# Refining a minibinder against a winged helix-turn-helix regulator

The target is a winged helix-turn-helix transcriptional regulator from Paracoccaceae, or possibly one domain of it. The binder is an 81-residue minibinder.

Target sequence: MAPDGQNADREETASADRRSPVPPIDRSCAPAASPEAMALEARQAADFLKAMGHEGRLLMLYHLCERDHTVTELEQLIMSRQAAVSQQLARLRHEKLVTTRRDGNQIIYSLADGRVREMVTVIQRLFRLP

Starting binder: MITLRIRKDGSELTLTARVRRRNSDEYVDFTKTTERADGRPFTEDDVYFAETDFVEFLFSLADDGEFEDFDPDDVEIIWED

This is the structural model for those sequences.
């Protein structure tokens, strides 16, 4: 059980925008339950970061953060890239950053969970060009 | 480098890849055949999904430690007729 940082922060207003603002950096560094838990957490986080650490994959995650897409839509959105979309999506799905569902004749890709959405949102905001 | 060979024959897709065993010069061929249960032609999305599913299977082989891992950028797709 990790305690939350308790120092004064601004109360977040309820947002109608599905894309949240960049959250404040939590400087409390809540401790892991054990050294073994810390090691496992670090490995999982490293795998997560490695999966995101590619321009083409990150670009696809940016688009998926805005809405769900088919493979064909993602290919069109990143057409100028050299990476094959199917192989990159295979890595993202394998590392559990995206999920799929069938909708009629289409297969729809989505961000896997809120953790992924938070990280993508933060990265996009931190590297936002003027 | 992984070469992914794809053959589409009506409502059937056959995907084949040759992967190397870890710490070895031995290669093994893996083949997966996918067929539309209703006999309808594969859509472009269906083909992409089959590719993605097969490559994910290849990643799972690397996770088990028996076969070498690879980078998605090092996958080359060859269509066979």
């Amino acid at each position: 059980m990790a305690p939350d940082g308790q120092n004064a922060d601004r109360e977040e207003t309820a947002s109608a925008d599905r894309r949240s603002p960049v959250p404040p950096i939590d400087r409390s560094c809540a401790p892991a339950a054990s050294p073994e838990a810390m090691a496992l957490e670090a490995r999982q986080a490293a795998d997560f970061l490695k999966a995101m650490g590619h321009e083409g994959r990150l670009l696809m995650l940016y688009h998926l953060c805005e809405r769900d897409h088919t493979v064909t839509e993602l290919e069109q959105l990143i057409m100028s890239r050299q990476a094959a979309v199917s192989q990159q999506l295979a890595r993202l799905r394998h590392e559990k950053l995206v999920t799929t569902r069938r909708d009629g004749n289409q297969i729809i890709y989505s961000l896997a969970d809120g953790r992924v959405r938070e990280m993508v949102t933060v990265i996009q905001r931190l590297f936002r060009l003027p | 480098m992984i070469t992914l060979r794809i053959r589409k024959d009506g409502s059937e897709l056959t995907l084949t890849a040759r992967v190397r065993r870890r710490n070895s010069d031995e290669y093994v061929d893996f083949t997966k055949t996918t067929e539309r249960a209703d006999g309808r032609p594969f859509t472009e999305d269906d083909v992409y999904f089959a590719e993605t599913d097969f490559v994910e299977f290849l990643f799972s082989l690397a996770d088990d430690g028996e076969f070498e891992d690879f980078d998605p950028d090092d996958v080359e797709i060859i269509w066979e007729d």

The site centres on the target's helical stretch from S86 to H94. Around it lie target T70, V71, T72 and E75, the strand residues I107 and Y109, and the loop residue H54.

All structures and binding effects here are computed, not measured. Each step modifies the parent, meaning the best design so far. Residues belong to the binder unless identified as the target's.

## Step 1: D45->E and E51->Q

In the binder's first helix, D45 hydrogen-bonds to target T72, while E51 rests against target S86 and hydrogen-bonds to it. Under these substitutions, predicted affinity moves upward.

E45 keeps its bond and also reaches the backbone of target V71 and T72, while Q51 retains only the packing. Glutamate's extra reach may explain the gain, though neither substitution is tested alone. This variant becomes the parent.

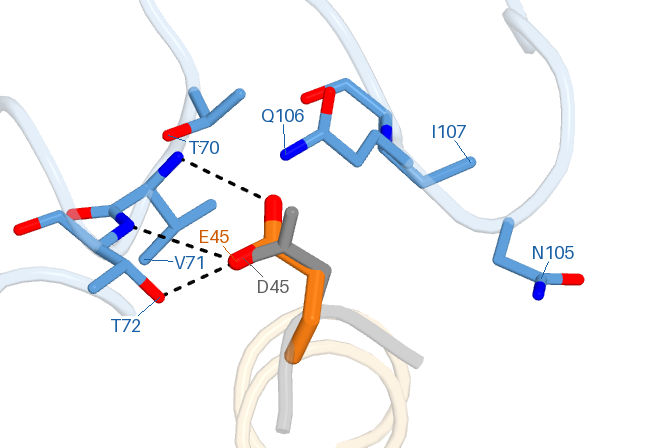
D45->E near target T70, V71 and T72, with the old side chain gray, the new one orange and target residues blue. Here and below, any dashes link polar atoms that lie close in one sampled model; a bond that most other predictions lack is treated as absent in the text.

## Step 2: E45->D and F59->L

E45 bonds to target V71 and T72, and F59, further along the helix, lies against target A90, R91 and H94. For this variant, we'd expect binding to be weaker than the parent's.

D45 only grazes the target, and L59 loses target A90. Both side chains may be too short, and the parent stays.

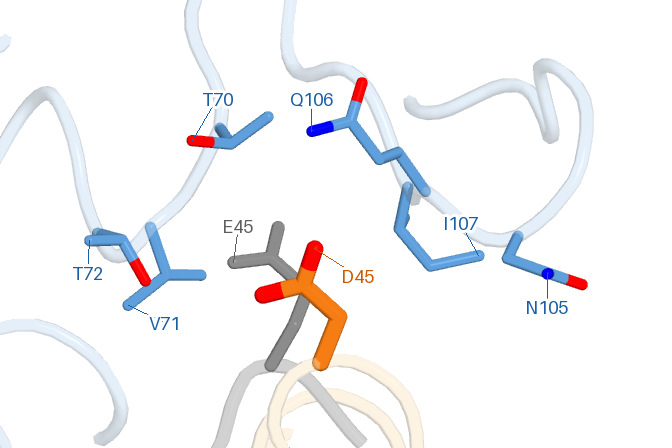
E45->D beside target T70, V71 and T72.

## Step 3: E45->D and F59->A

Again the old residues meet target V71 and T72 (E45) and target A90, R91 and H94 (F59). Assessed for binding, the variant is predicted to hold the target far less strongly than the parent does.

No reliable placement emerges. Only position 59 differs from step 2, suggesting that alanine gives up packing that leucine still supplies.

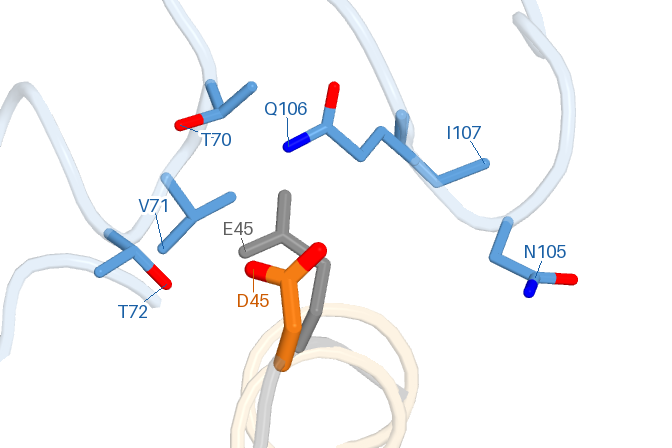
E45->D overlaid on the parent's pose, near target V71 and T72.

## Step 4: D53->S and F59->I

The helix residue D53 forms a salt bridge with target R93, and F59 covers target A90, R91 and H94. With this pair, modelled affinity falls sharply.

S53 hardly reaches the arginine. I59 keeps the same neighbours, but the loop residues F70 and P72 lose target R91. Either the missing charge or the altered packing could be responsible.

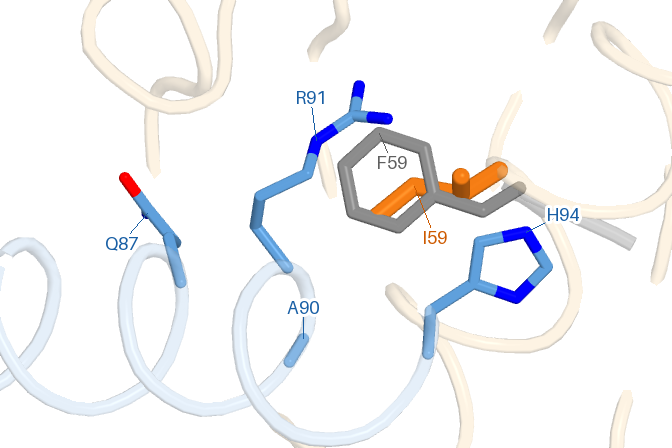
F59->I among target A90, R91 and H94.

## Step 5: F49->E and T52->Q

In the helix, F49 lies against target R93, T100 and I107. T52 bonds to the backbone of target S86 and touches target L89 and A90. We'd expect this variant to bind more strongly than the parent.

E49 forms a salt bridge with target R93 and still touches target I107. Q52 keeps the backbone bond and adds a hydrogen bond to target Y109. Better polar pairing plausibly helps, and both substitutions are carried forward.

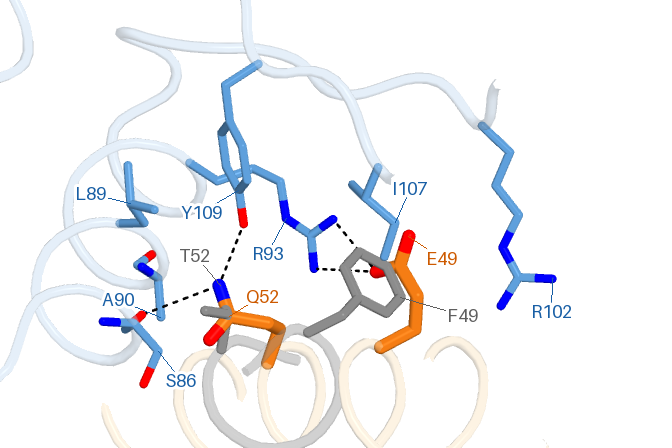
T52->Q and F49->E with target S86, R93, I107 and Y109.

## Step 6: Q51->M and D69->E

In the new parent, Q51 hydrogen-bonds to target S86, and the loop residue D69 pairs with target R91. Under these substitutions, computed affinity drops steeply.

M51 only brushes the serine, and E69 finds no lasting partner. Lost polar contacts are a likely cause, even though the charge at 69 is preserved.

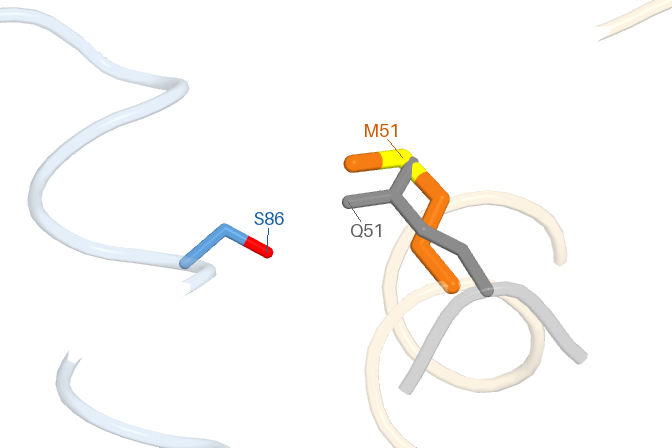
Q51->M next to target S86.

## Step 7: Y48->F and P72->I

The helix residue Y48 nestles among target V71, S86, I107 and Y109, hydrogen-bonding to the last. P72 rests on target Q87, Q88 and R91. For this variant, we'd expect much weaker binding than the parent's.

Its position on the target is uncertain, so contacts cannot explain the result. Losing tyrosine's hydroxyl or proline's rigidity could each matter.

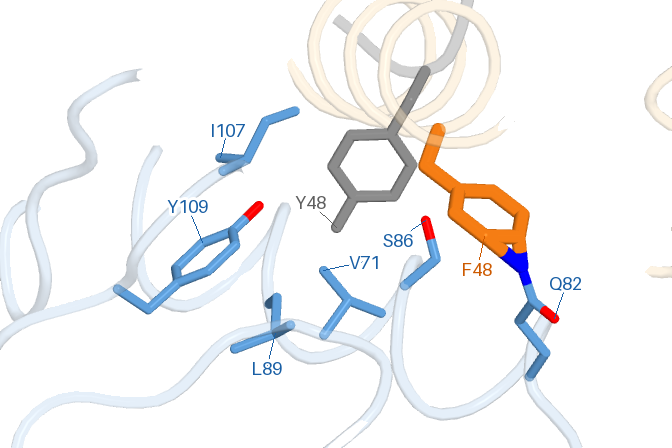
Y48->F among target V71, S86, I107 and Y109.

## Step 8: Y48->S and D71->L

Y48 sits against target V71, S86, I107 and Y109, whereas the loop residue D71 just skims target Q88. The variant is predicted to bind far less strongly than the parent.

S48 bonds to target S86 and touches target V71 and Q82, but misses target I107 and Y109. L71 has no stable contact. Serine is probably too small to replace the ring.

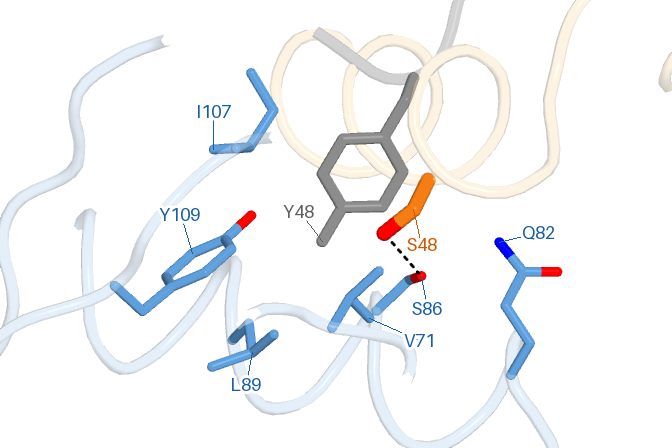
Y48->S with target V71, Q82, S86 and Y109.

## Step 9: D73->L and I77->L

The loop residue D73 hydrogen-bonds to target H54, Q82 and Q88, while I77, on a strand, grazes target Q87. With these substitutions, predicted affinity moves far downward.

The model settles on no dependable arrangement. Leucine's side chain cannot hydrogen-bond, making position 73 the likelier cause.

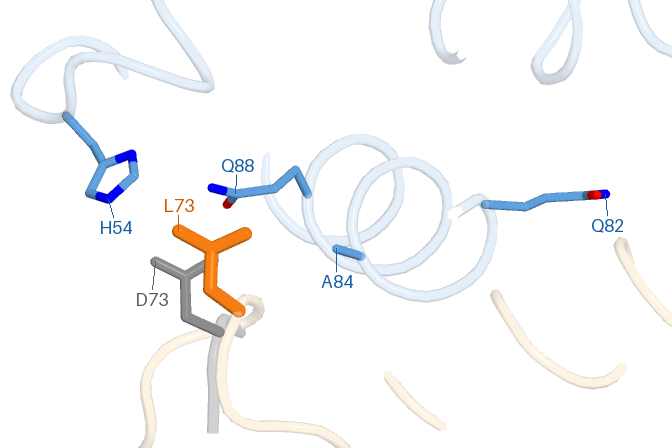
D73->L near target H54, Q82 and Q88.

## Step 10: F59->R and D71->S

F59 contacts target A90, R91 and H94, and D71 lies at the edge of target Q88. Here we'd expect binding far weaker than the parent's.

The variant cannot be placed with confidence. An arginine at 59 might both pack poorly and repel target R91.

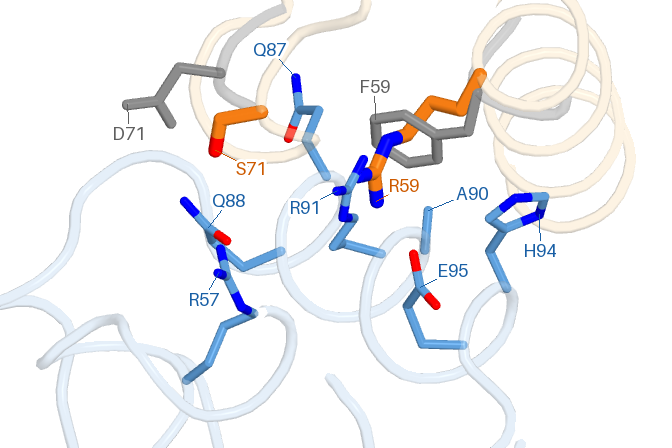
F59->R and D71->S overlaid on the parent's pose, with target Q88, A90, R91 and H94.

## Step 11: D46->E and D73->S

The helix residue D46 forms a salt bridge with target R102, and D73 bonds to target H54, Q82 and Q88. As modelled, the variant binds much less strongly than the parent.

E46 has no steady partner, and S73 merely brushes target Q88. Serine is polar, but seems too short to span the gap.

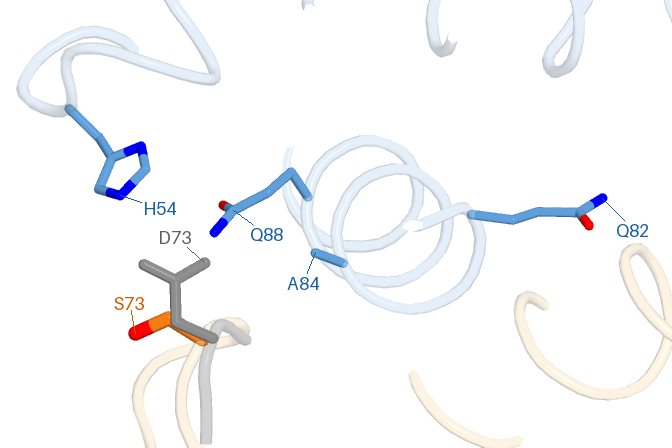
D73->S near target H54, Q82 and Q88.

## Step 12: E49->F and Q52->N

E49 pairs with target R93, and Q52 bonds to target S86 and Y109. Under these substitutions, computed affinity falls a long way.

F49 regains its original packing, and N52 bonds to target S86, R93 and Y109. These contacts do not readily explain so large a drop, though the lost salt bridge may contribute.

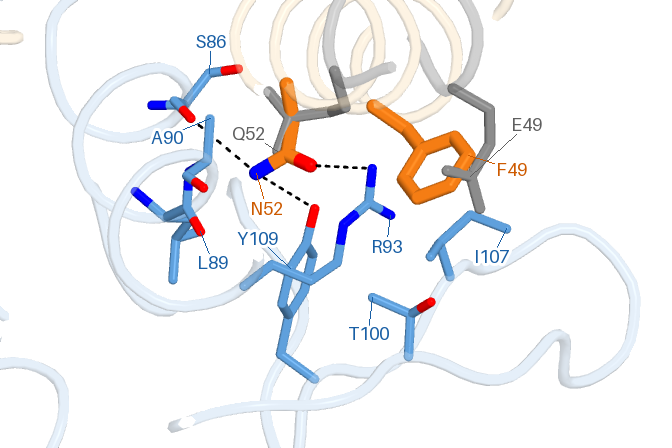
Q52->N and E49->F with target S86, R93, I107 and Y109.

## Step 13: E56->H and D73->I

The helix residue E56 touches target A90 and H94 and forms a salt bridge with target R93. D73 bonds to target H54, Q82 and Q88. We'd expect this variant to bind far more weakly than the parent.

No trustworthy pose results. Each substitution removes an acid that had polar partners, so either could be costly.

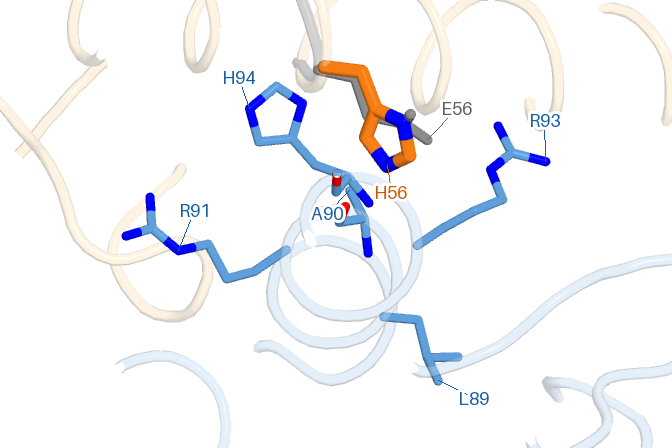
E56->H overlaid on the parent's pose, beside target A90, R93 and H94.

## Step 14: Q52->R and V55->I

Q52 bonds to target S86 and Y109 and, like its helix neighbour V55, touches target A90. The variant is predicted to bind much less strongly than the parent.

I55 adds contact with target Q87. R52 puts positive charge near target R93, which loses its salt bridge to E49, so repulsion is a plausible cause.

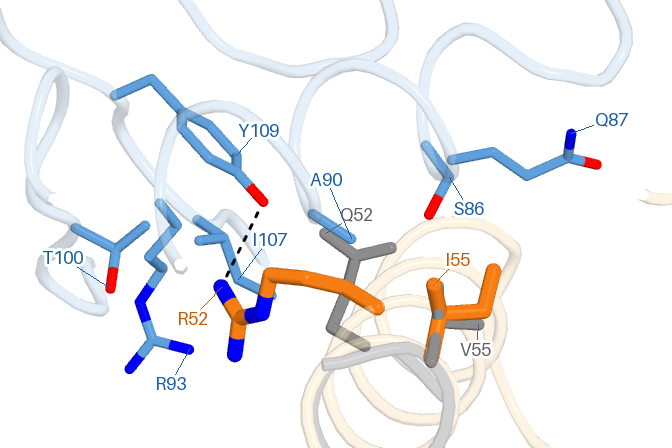
Q52->R and V55->I with target Q87, A90, R93 and Y109.

## Step 15: D63->A and D73->P

The helix residue D63 hydrogen-bonds to target H94, and D73 to target H54, Q82 and Q88. With this pair, modelled affinity declines steeply.

The binding geometry is unresolved. Neither new side chain can make those bonds, and proline may also distort the loop.

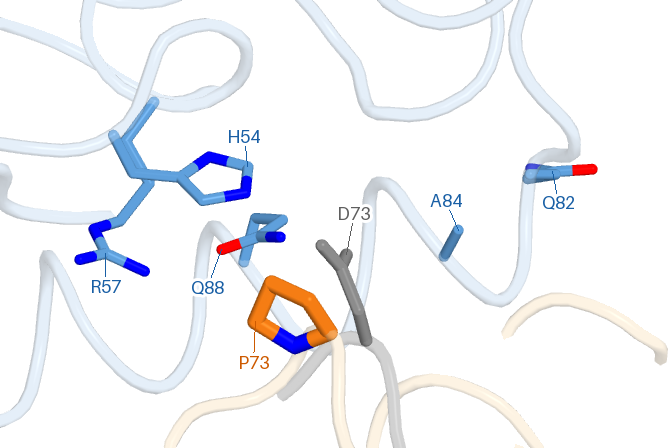
D73->P near target H54, Q82 and Q88.

## Step 16: Q52->F and F59->V

Q52 meets target S86, A90 and Y109, and F59 meets target A90, R91 and H94. For this variant, we'd expect binding to be much weaker than the parent's.

No convincing placement is found. A ring may crowd position 52, while valine may underfill position 59.

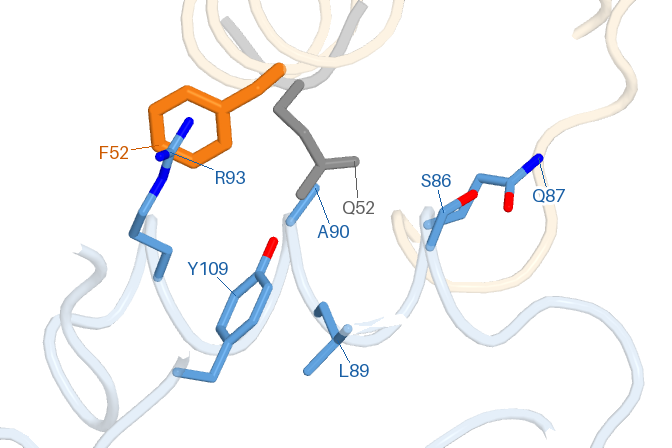
Q52->F overlaid on the parent's pose, among target S86, L89, A90 and Y109.

## Step 17: E49->F and D63->K

E49 pairs with target R93 and touches target I107, while D63 bonds to target H94. In the prediction, the variant binds far less strongly than the parent.

F49 keeps only target I107, and K63 scarcely reaches target H94 and E95. Removing acids probably suits this arginine-rich surface poorly.

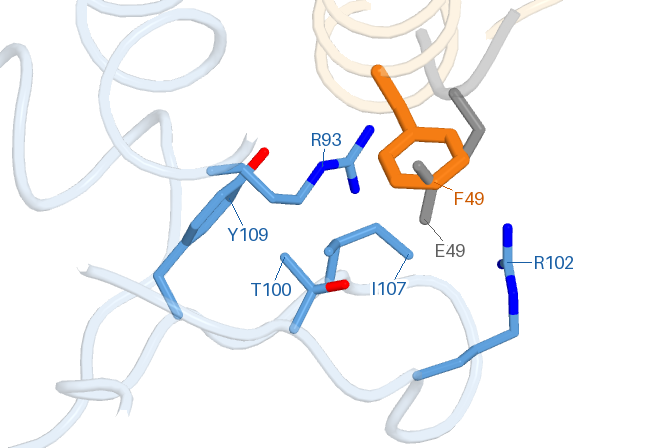
E49->F beside target R93 and I107.

## Step 18: Q52->I and D73->Q

Q52 hydrogen-bonds to target S86 and Y109, and D73 to target H54, Q82 and Q88. Assessed against the parent, still the design from step 5, the variant is predicted to bind more strongly.

I52 fits against target V71, S86, L89 and A90, and Q73 keeps the bond to target H54. Elsewhere, E45 gains a bond to target T72 and Y48 to target E75, while D46 loses its salt bridge. Covering a largely nonpolar patch may outweigh the lost bonds, though neither substitution is isolated. Both are kept.

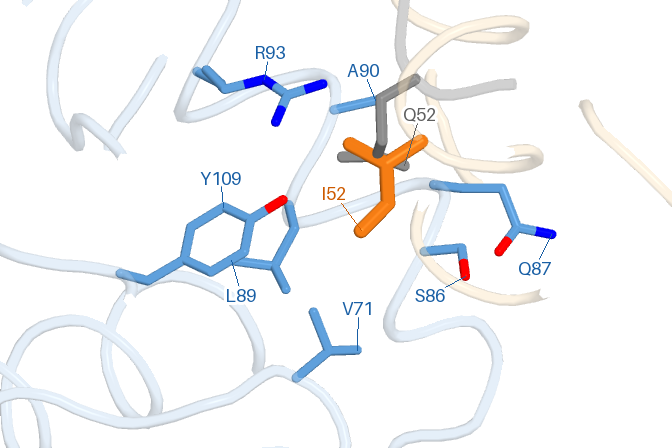
Q52->I among target V71, S86, L89 and A90.

## The resulting design

The best design comes from step 18 and carries D45->E, F49->E, E51->Q, T52->I and D73->Q. It is predicted to bind far better than the start, with a confidently modelled interface.

Final binder: MITLRIRKDGSELTLTARVRRRNSDEYVDFTKTTERADGRPFTEEDVYEAQIDFVEFLFSLADDGEFEDFDPQDVEIIWED

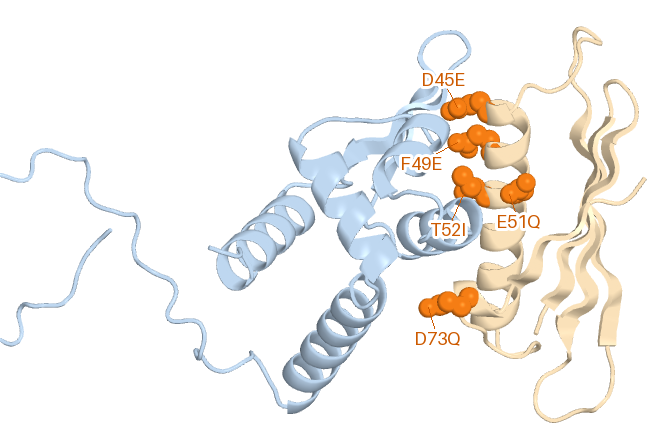
The final complex, with the target pale blue, the binder pale orange and side chains that differ from the start as orange spheres.

## What this target wants

Substitutions come in pairs here, so single-position preferences are inferences. Along the binder's helix, the predictions favor a packed centre: tyrosine at 48, isoleucine at 52 against target V71, L89 and A90, and phenylalanine at 59 against target A90, R91 and H94.

Around that centre they favor polar side chains with enough reach: glutamate at 45 for target T72, glutamine at 51 for target S86, acids at 49, 53 and 56 for target R93, and aspartate at 63 for target H94. In the loop, they favor keeping P72, with aspartate or glutamine at 73 to bond to target H54.

They argue against shrinking the aromatic residues at 48 and 59, placing positive charge at 52, 59 or 63, and putting a nonpolar or very short side chain at 73.